# Minibinder mutations against a DUF4440 domain-containing protein

Target, a DUF4440 domain-containing protein: MPMTEKKLHEIYRTLVDGMIEKDTHAIDRVMMDGSYLTHITGYKQKKCEWLKAIEEETMKYYSVHEEFLEIIYRERTARVIARILVDARIDGYRNIWPLELTLFLVKFGKEWMISNIEAKMY

Starting minibinder: MSEDEEKLLKDIEFLIRILTLIAEVSAEIRENGGVSAETRRQLRVLLDTARSIVDELRELIRRIEEQQ

A model of the two together, with the target as the first chain:
Amino acid sequence: MPMTEKKLHEIYRTLVDGMIEKDTHAIDRVMMDGSYLTHITGYKQKKCEWLKAIEEETMKYYSVHEEFLEIIYRERTARVIARILVDARIDGYRNIWPLELTLFLVKFGKEWMISNIEAKMY
Amino acid sequence: MSEDEEKLLKDIEFLIRILTLIAEVSAEIRENGGVSAETRRQLRVLLDTARSIVDELRELIRRIEEQQ
């Protein structure tokens, strides 16, 4: 696996593991300030609001099963496209959500950070 | 408003969002000329969620009525 692809994959794992473990510090380190998550409803939730929701368990992630992962990168930009089955309780309603996450990443020096996350059902 | 009444409004808002998604997913049925496996899976999740919200709404209404 190329070094850039390995770094991008590690960021994706940090995000997903942070969601399951409620490790909002880990998520914070890989997401740019001012970034947001666009939910399947179209609602754009700022990073700080999303991390608060994880801490308060209004968004609780129990497990993630990966069905597909694609990493596309150029010199300074990248996308990680994951199709995942997410066992999550959202606003008190638990289900296994089939989500396609697209992580948009930008490179600063040698480090990659998530600039935006988009979710839709697949 | 009481806690139950606040929850009622939030649940109604969430139900509306779920139903909007159902409508969007269902539009693909006309485009595809049938219900794909992906569309069935998405509808099962959304309909199950909508049912759960409706169940909670009915319970909230019952509780609010008992408080009056």

All structures and binding effects here were predicted by computation, not measured.

## S52F

Binder S52, on helix 2, rested against target Y93. With S52F, the binder was predicted to bind more loosely than its parent, the best design so far. No reliable pose emerged; a rigid phenyl ring may have been hard to fit beside the tyrosine.

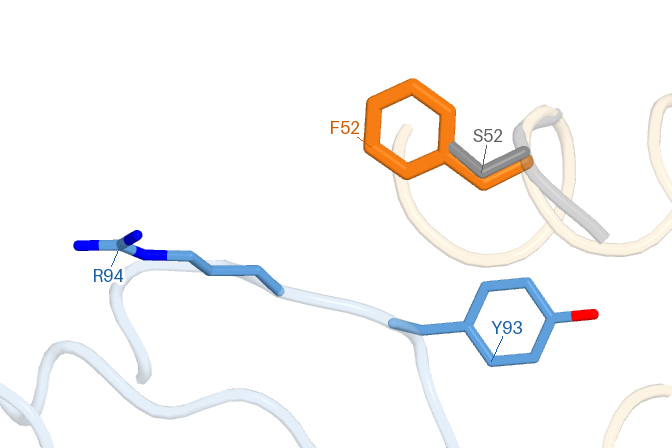
S52F near target Y93 and R94, with the old side chain gray, the new one orange and target residues blue. Each close-up shows one of several predicted models, with close polar atoms joined by dashes; only those that persist from model to model count as bonds in the text.

## R41W, Q42D, V45Y, T49S

On helix 2, R41 and Q42 hydrogen-bonded to the backbone of target Y122, V45 lay against target N95, W97 and M121, and T49 hydrogen-bonded to target N95. Predictions placed the variant far below the parent. Its pose was uncertain, perhaps because two large aromatics crowded a close-fitting surface.

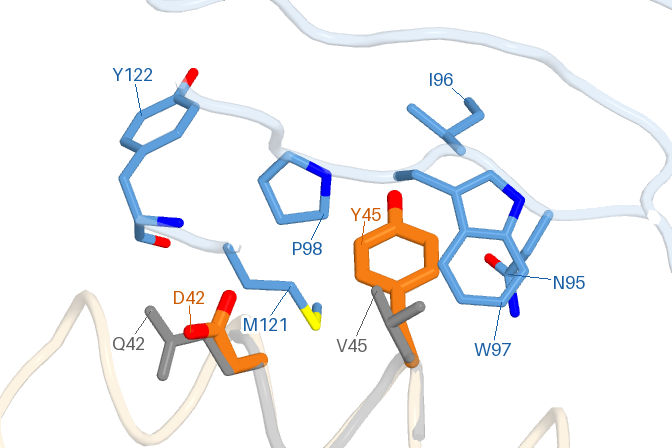
V45Y and Q42D overlaid on the parent's pose, with target N95, W97, M121 and Y122.

## S52M

This mutation replaced the small serine beside target Y93 with methionine. The predicted result was an improvement, and the variant became the parent. M52 also lay against that tyrosine, where its long, flexible, nonpolar chain probably covered the ring better than serine and adapted more readily than phenylalanine.

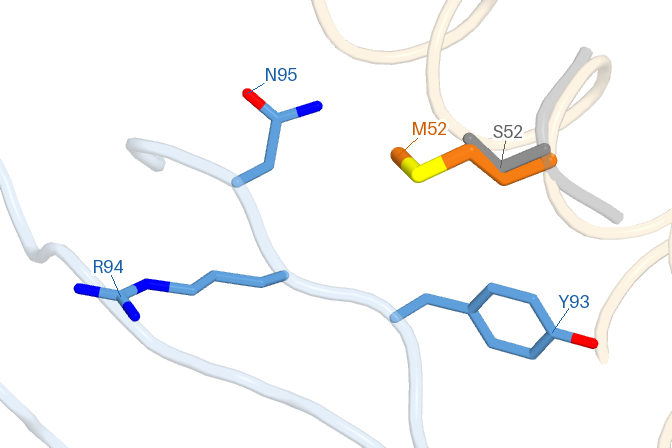
S52M with target Y93, R94 and N95.

## R17W, I18M, L46F, T49I

On helix 1, R17 touched target T41 and I18 grazed target W97. L46 met target M121, and T49 hydrogen-bonded to target N95. Predicted binding after these mutations was greatly reduced, with no dependable pose. Isoleucine could not supply threonine's hydrogen bond, though the added bulk elsewhere may also have mattered.

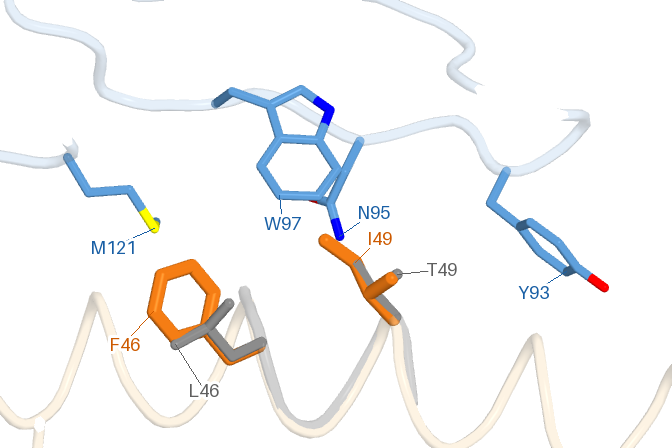
T49I and L46F overlaid on the parent's pose, with target N95, W97 and M121.

## D11P

D11, on helix 1, leaned on target Y93 and hydrogen-bonded to it. For the D11P variant, modelled binding deteriorated. P11 only brushed the tyrosine, which bonded to binder E56 instead. Proline lacks a backbone amide hydrogen and may have distorted the helix.

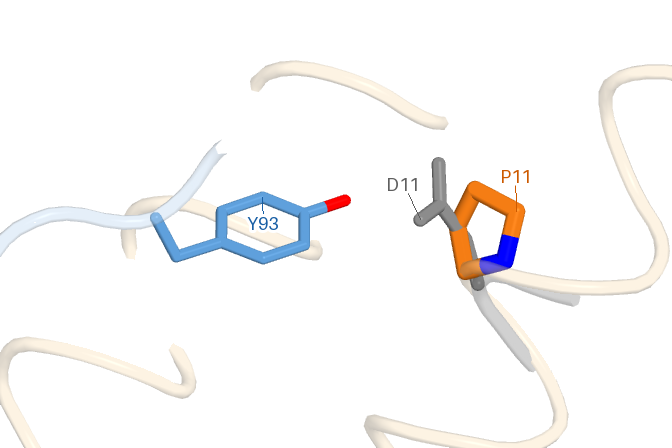
D11P with target Y93.

## K7P, F14E, I18F

On helix 1, F14 lay against target Y93, while K7 and I18 grazed target Y93 and W97, respectively. The variant's complex was predicted to be much weaker than the parent's and could not be modelled confidently. A helix-breaking proline and a charge replacing an aromatic contact were both plausible causes.

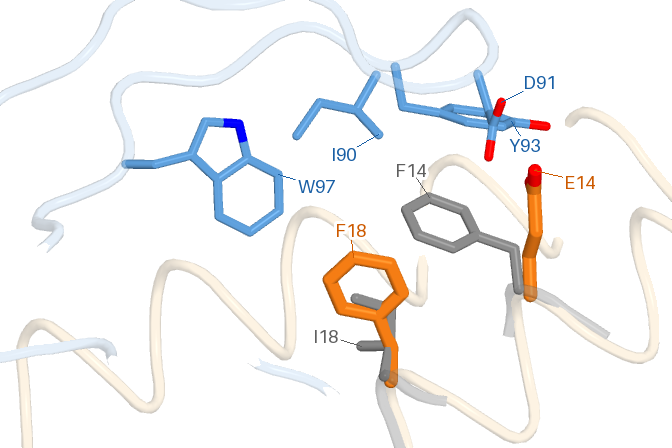
F14E and I18F overlaid on the parent's pose, with target I90, Y93 and W97.

## R17S, L21N, L46F, E56F

R17 touched target T41, L21 covered target I40 and T41, L46 met target M121, and E56 lay against target Y93. This variant was predicted to bind far more loosely. Its placement was uncertain, but polar asparagine was probably a poor partner for the target's isoleucine.

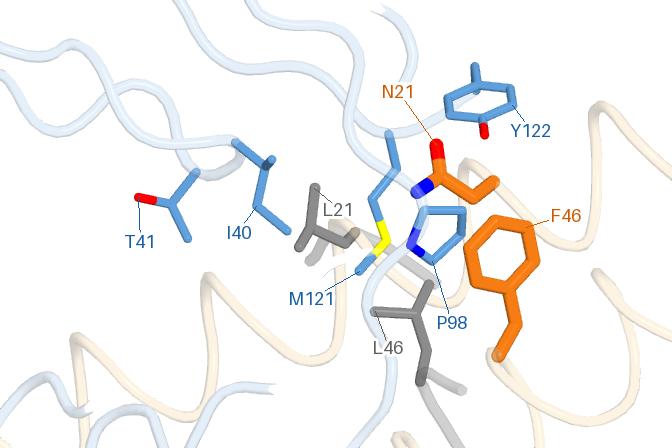
L46F and L21N with target I40, T41 and M121.

## K7F, I18Y, R41M, L46V

K7 and I18 sat at the interface's fringe, R41 contacted target P98 and Y122, and L46 met target M121. The calculations put the variant well below the parent, without a trustworthy pose. Methionine could not reproduce arginine's hydrogen bonding, and the shorter valine may have left a gap.

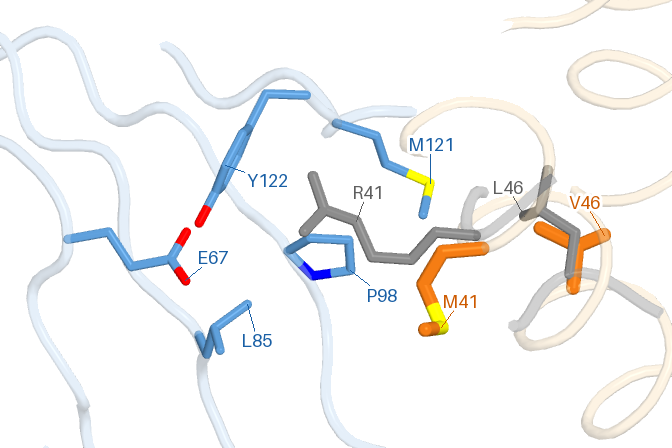
R41M and L46V overlaid on the parent's pose, with target P98, M121 and Y122.

## I16A, L43A, M52D, E56N

I16 and L43 had no lasting contact with the target, while M52 and E56 both lay against target Y93. The prediction for this set was a setback. D52 and N56 still touched the tyrosine, N56 hydrogen-bonded to it, and binder K7 bonded to the backbone of target D91. Losing methionine's nonpolar surface, or weakening the binder's own packing with alanines, may have outweighed those gains.

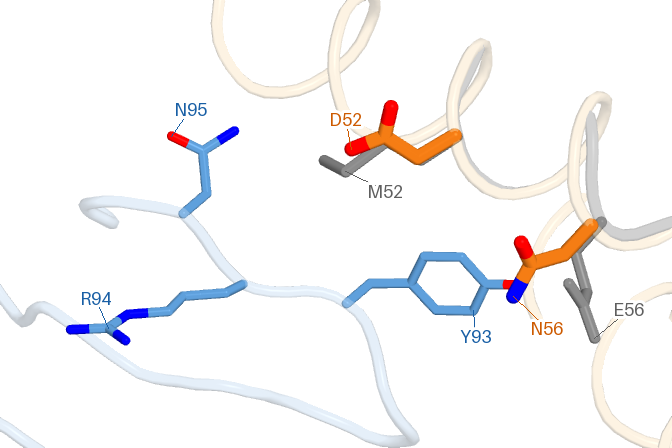
M52D and E56N with target Y93, R94 and N95.

## R17W, M52I, I53V

R17 touched target T41, and M52 and I53 both rested on target Y93. Computed binding after these mutations fell sharply. No clear pose was found; shorter, branched side chains may have covered the tyrosine poorly, or tryptophan may not have fitted.

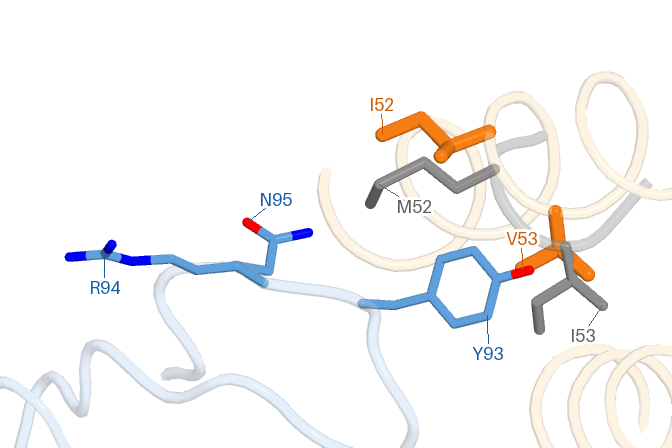
M52I and I53V with target Y93, R94 and N95.

## A37P, E38S, D48Q, E56H

Along helix 2, A37 made no regular target contact, E38 grazed target R83 and Y122, D48 hydrogen-bonded to target N95, and E56 touched target Y93. For this variant, predicted binding improved, and all four mutations were carried forward.

H56 both packed against the tyrosine and hydrogen-bonded to it, as suits a polar ring, and binder K7 bonded to the backbone of target D91. S38 and Q48 touched the target only lightly. P37 lay at the start of the helix, where proline is usually tolerated. No single mutation could be credited.

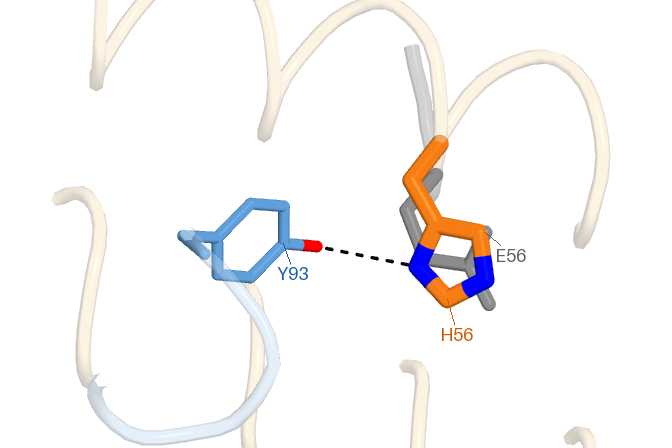
E56H with target Y93.

## F14W, R17Y, Q42Y

F14 met target Y93, R17 touched target T41, and Q42 lay against target M121 and Y122. The complex was expected to hold much less tightly than the parent's. With no reliable pose, crowding by three bulky aromatics remained only a guess.

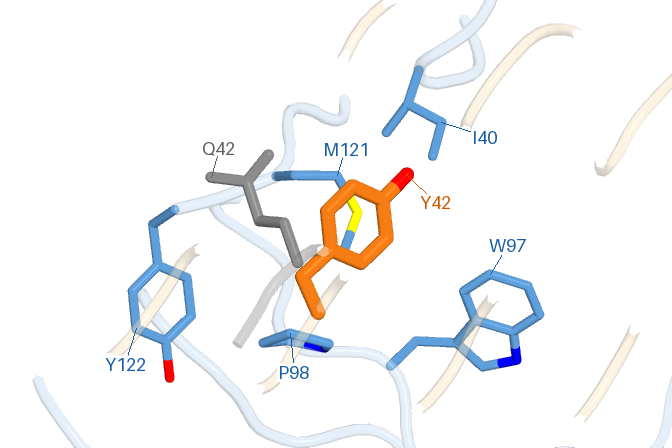
Q42Y with target W97, M121 and Y122.

## R17D

R17 lay against target T41, and this mutation shortened it and reversed its charge. The binder was predicted to bind far more loosely. The pose was unresolved, leaving no contacts to explain why.

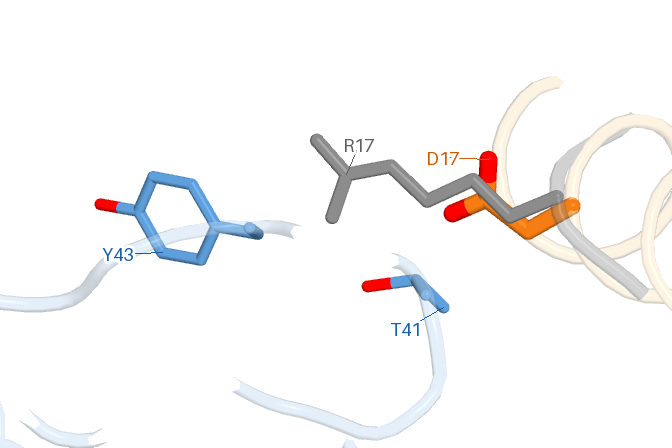
R17D overlaid on the parent's pose, with target T41 and Y43.

## D4L, D11A, H56D

D4 had no persistent target contact, while D11 and H56 each hydrogen-bonded to target Y93. Predictions placed the variant about level with the parent, which was retained. D56 kept its position's hydrogen bond, while A11 only brushed the tyrosine. Binder K7 lost its bond to target D91, and binder L21 its contact with target T41. The bond from position 11 thus seemed dispensable here, suggesting that D11P had suffered from proline itself.

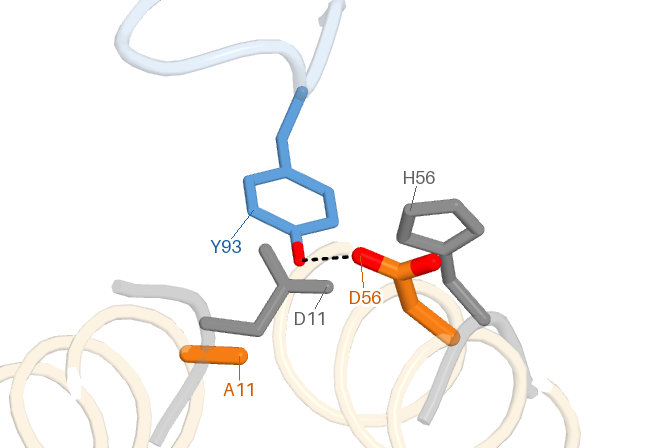
H56D and D11A with target Y93.

## R17Y, M52L, H56S

R17 touched target T41, while M52 and H56 lay against target Y93. The computed outcome was a large setback.

Y17 added a hydrogen bond to target H39, and binder F14 and I18 gained packing on target I90 and W97, respectively. L52 still met the tyrosine, but S56 kept only a hydrogen bond to it. Binder K7 lost its bond to target D91, and binder L21 no longer met target T41. Thinner coverage of the tyrosine may have contributed, though these mixed changes hardly explained so large a drop.

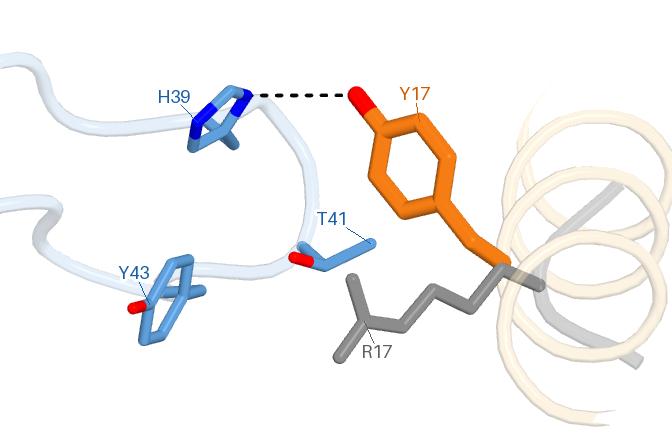
R17Y with target H39, T41 and Y43.

## D11E, Q42R, V45M

D11 hydrogen-bonded to target Y93, and Q42 met target M121 and Y122. V45 nestled among target N95, W97 and M121, bonding to the asparagine through its backbone. Predicted binding after these mutations was much reduced, and the pose was uncertain. All three side chains grew longer, and methionine may have overfilled valine's site.

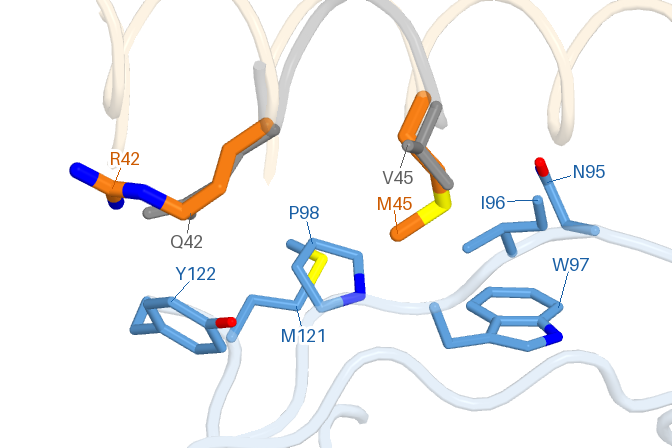
V45M and Q42R with target N95, W97, M121 and Y122.

## D4E

D4, near the start of helix 1, had no stable target contact. For the D4E variant, modelled binding was essentially unchanged, and the parent stayed. E4 kept the same charge and likewise stayed clear of the target.

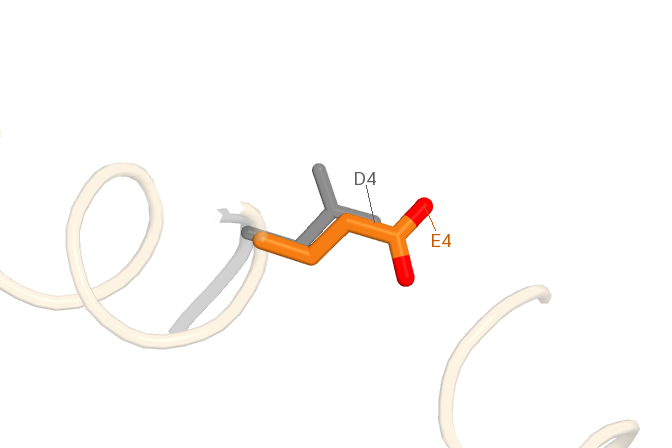
D4E, with no target residue close enough to be drawn.

## R17D, R30E, T39N

R17 touched target T41, while R30 on helix 1 and T39 on helix 2 made no sustained target contact. The complex was predicted to be tighter than the parent's, and all three mutations were kept.

D17 still touched target T41, E30 and N39 stayed off the interface, and binder Q48 gained a hydrogen bond to target N95. Since R17D alone had fared far worse, the gain evidently required one or both companions. They may have acted through overall charge or helix positioning, but the contacts did not settle this.

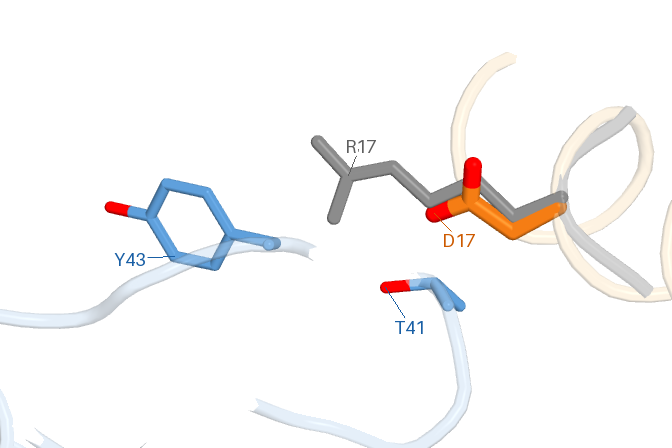
R17D with target T41 and Y43.

## Final design and target preferences

The best design overall: MSEDEEKLLKDIEFLIDILTLIAEVSAEIEENGGVSPSNRRQLRVLLQTARMIVDHLRELIRRIEEQQ

It carried R17D, R30E, A37P, E38S, T39N, D48Q, S52M and E56H, and was predicted to bind far better than the starting design, with a confidently modelled interface.

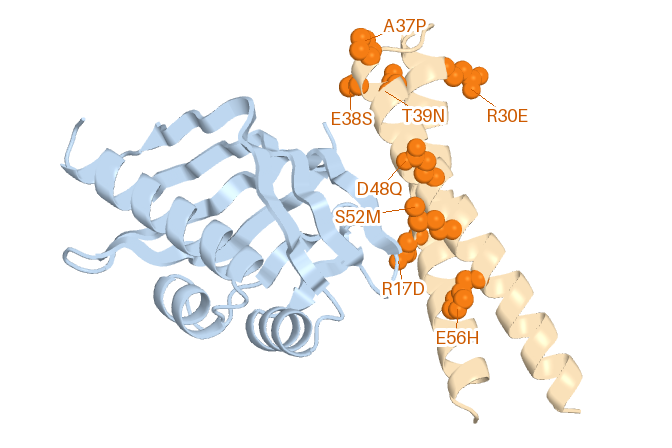
The final complex, with the target pale blue, the binder pale orange and side chains that differ from the start as orange spheres.

The predictions favored surrounding target Y93 with aromatic F14, nonpolar I53, flexible M52 and a residue at binder position 56 that both packed and hydrogen-bonded. S52M was the only improvement isolated to one mutation. Binder D11 also bonded to the tyrosine but appeared replaceable.

Along target N95, W97 and M121, the predictions favored keeping compact, nonpolar V45 and L46, with Q48 and T49 hydrogen-bonding to the asparagine. Binder R41 and Q42 covered target Y122, L21 supplied a nonpolar partner for target I40, and K7 bonded to the backbone of target D91. Support for these positions came from modelled contacts and grouped mutations, so their individual requirements remained uncertain.

The predictions disfavored proline at binder position 11, phenylalanine at 52, and every combination that put a new aromatic at 17, 18, 41, 42, 45 or 46. Aspartate at 17 was favored only alongside R30E and T39N.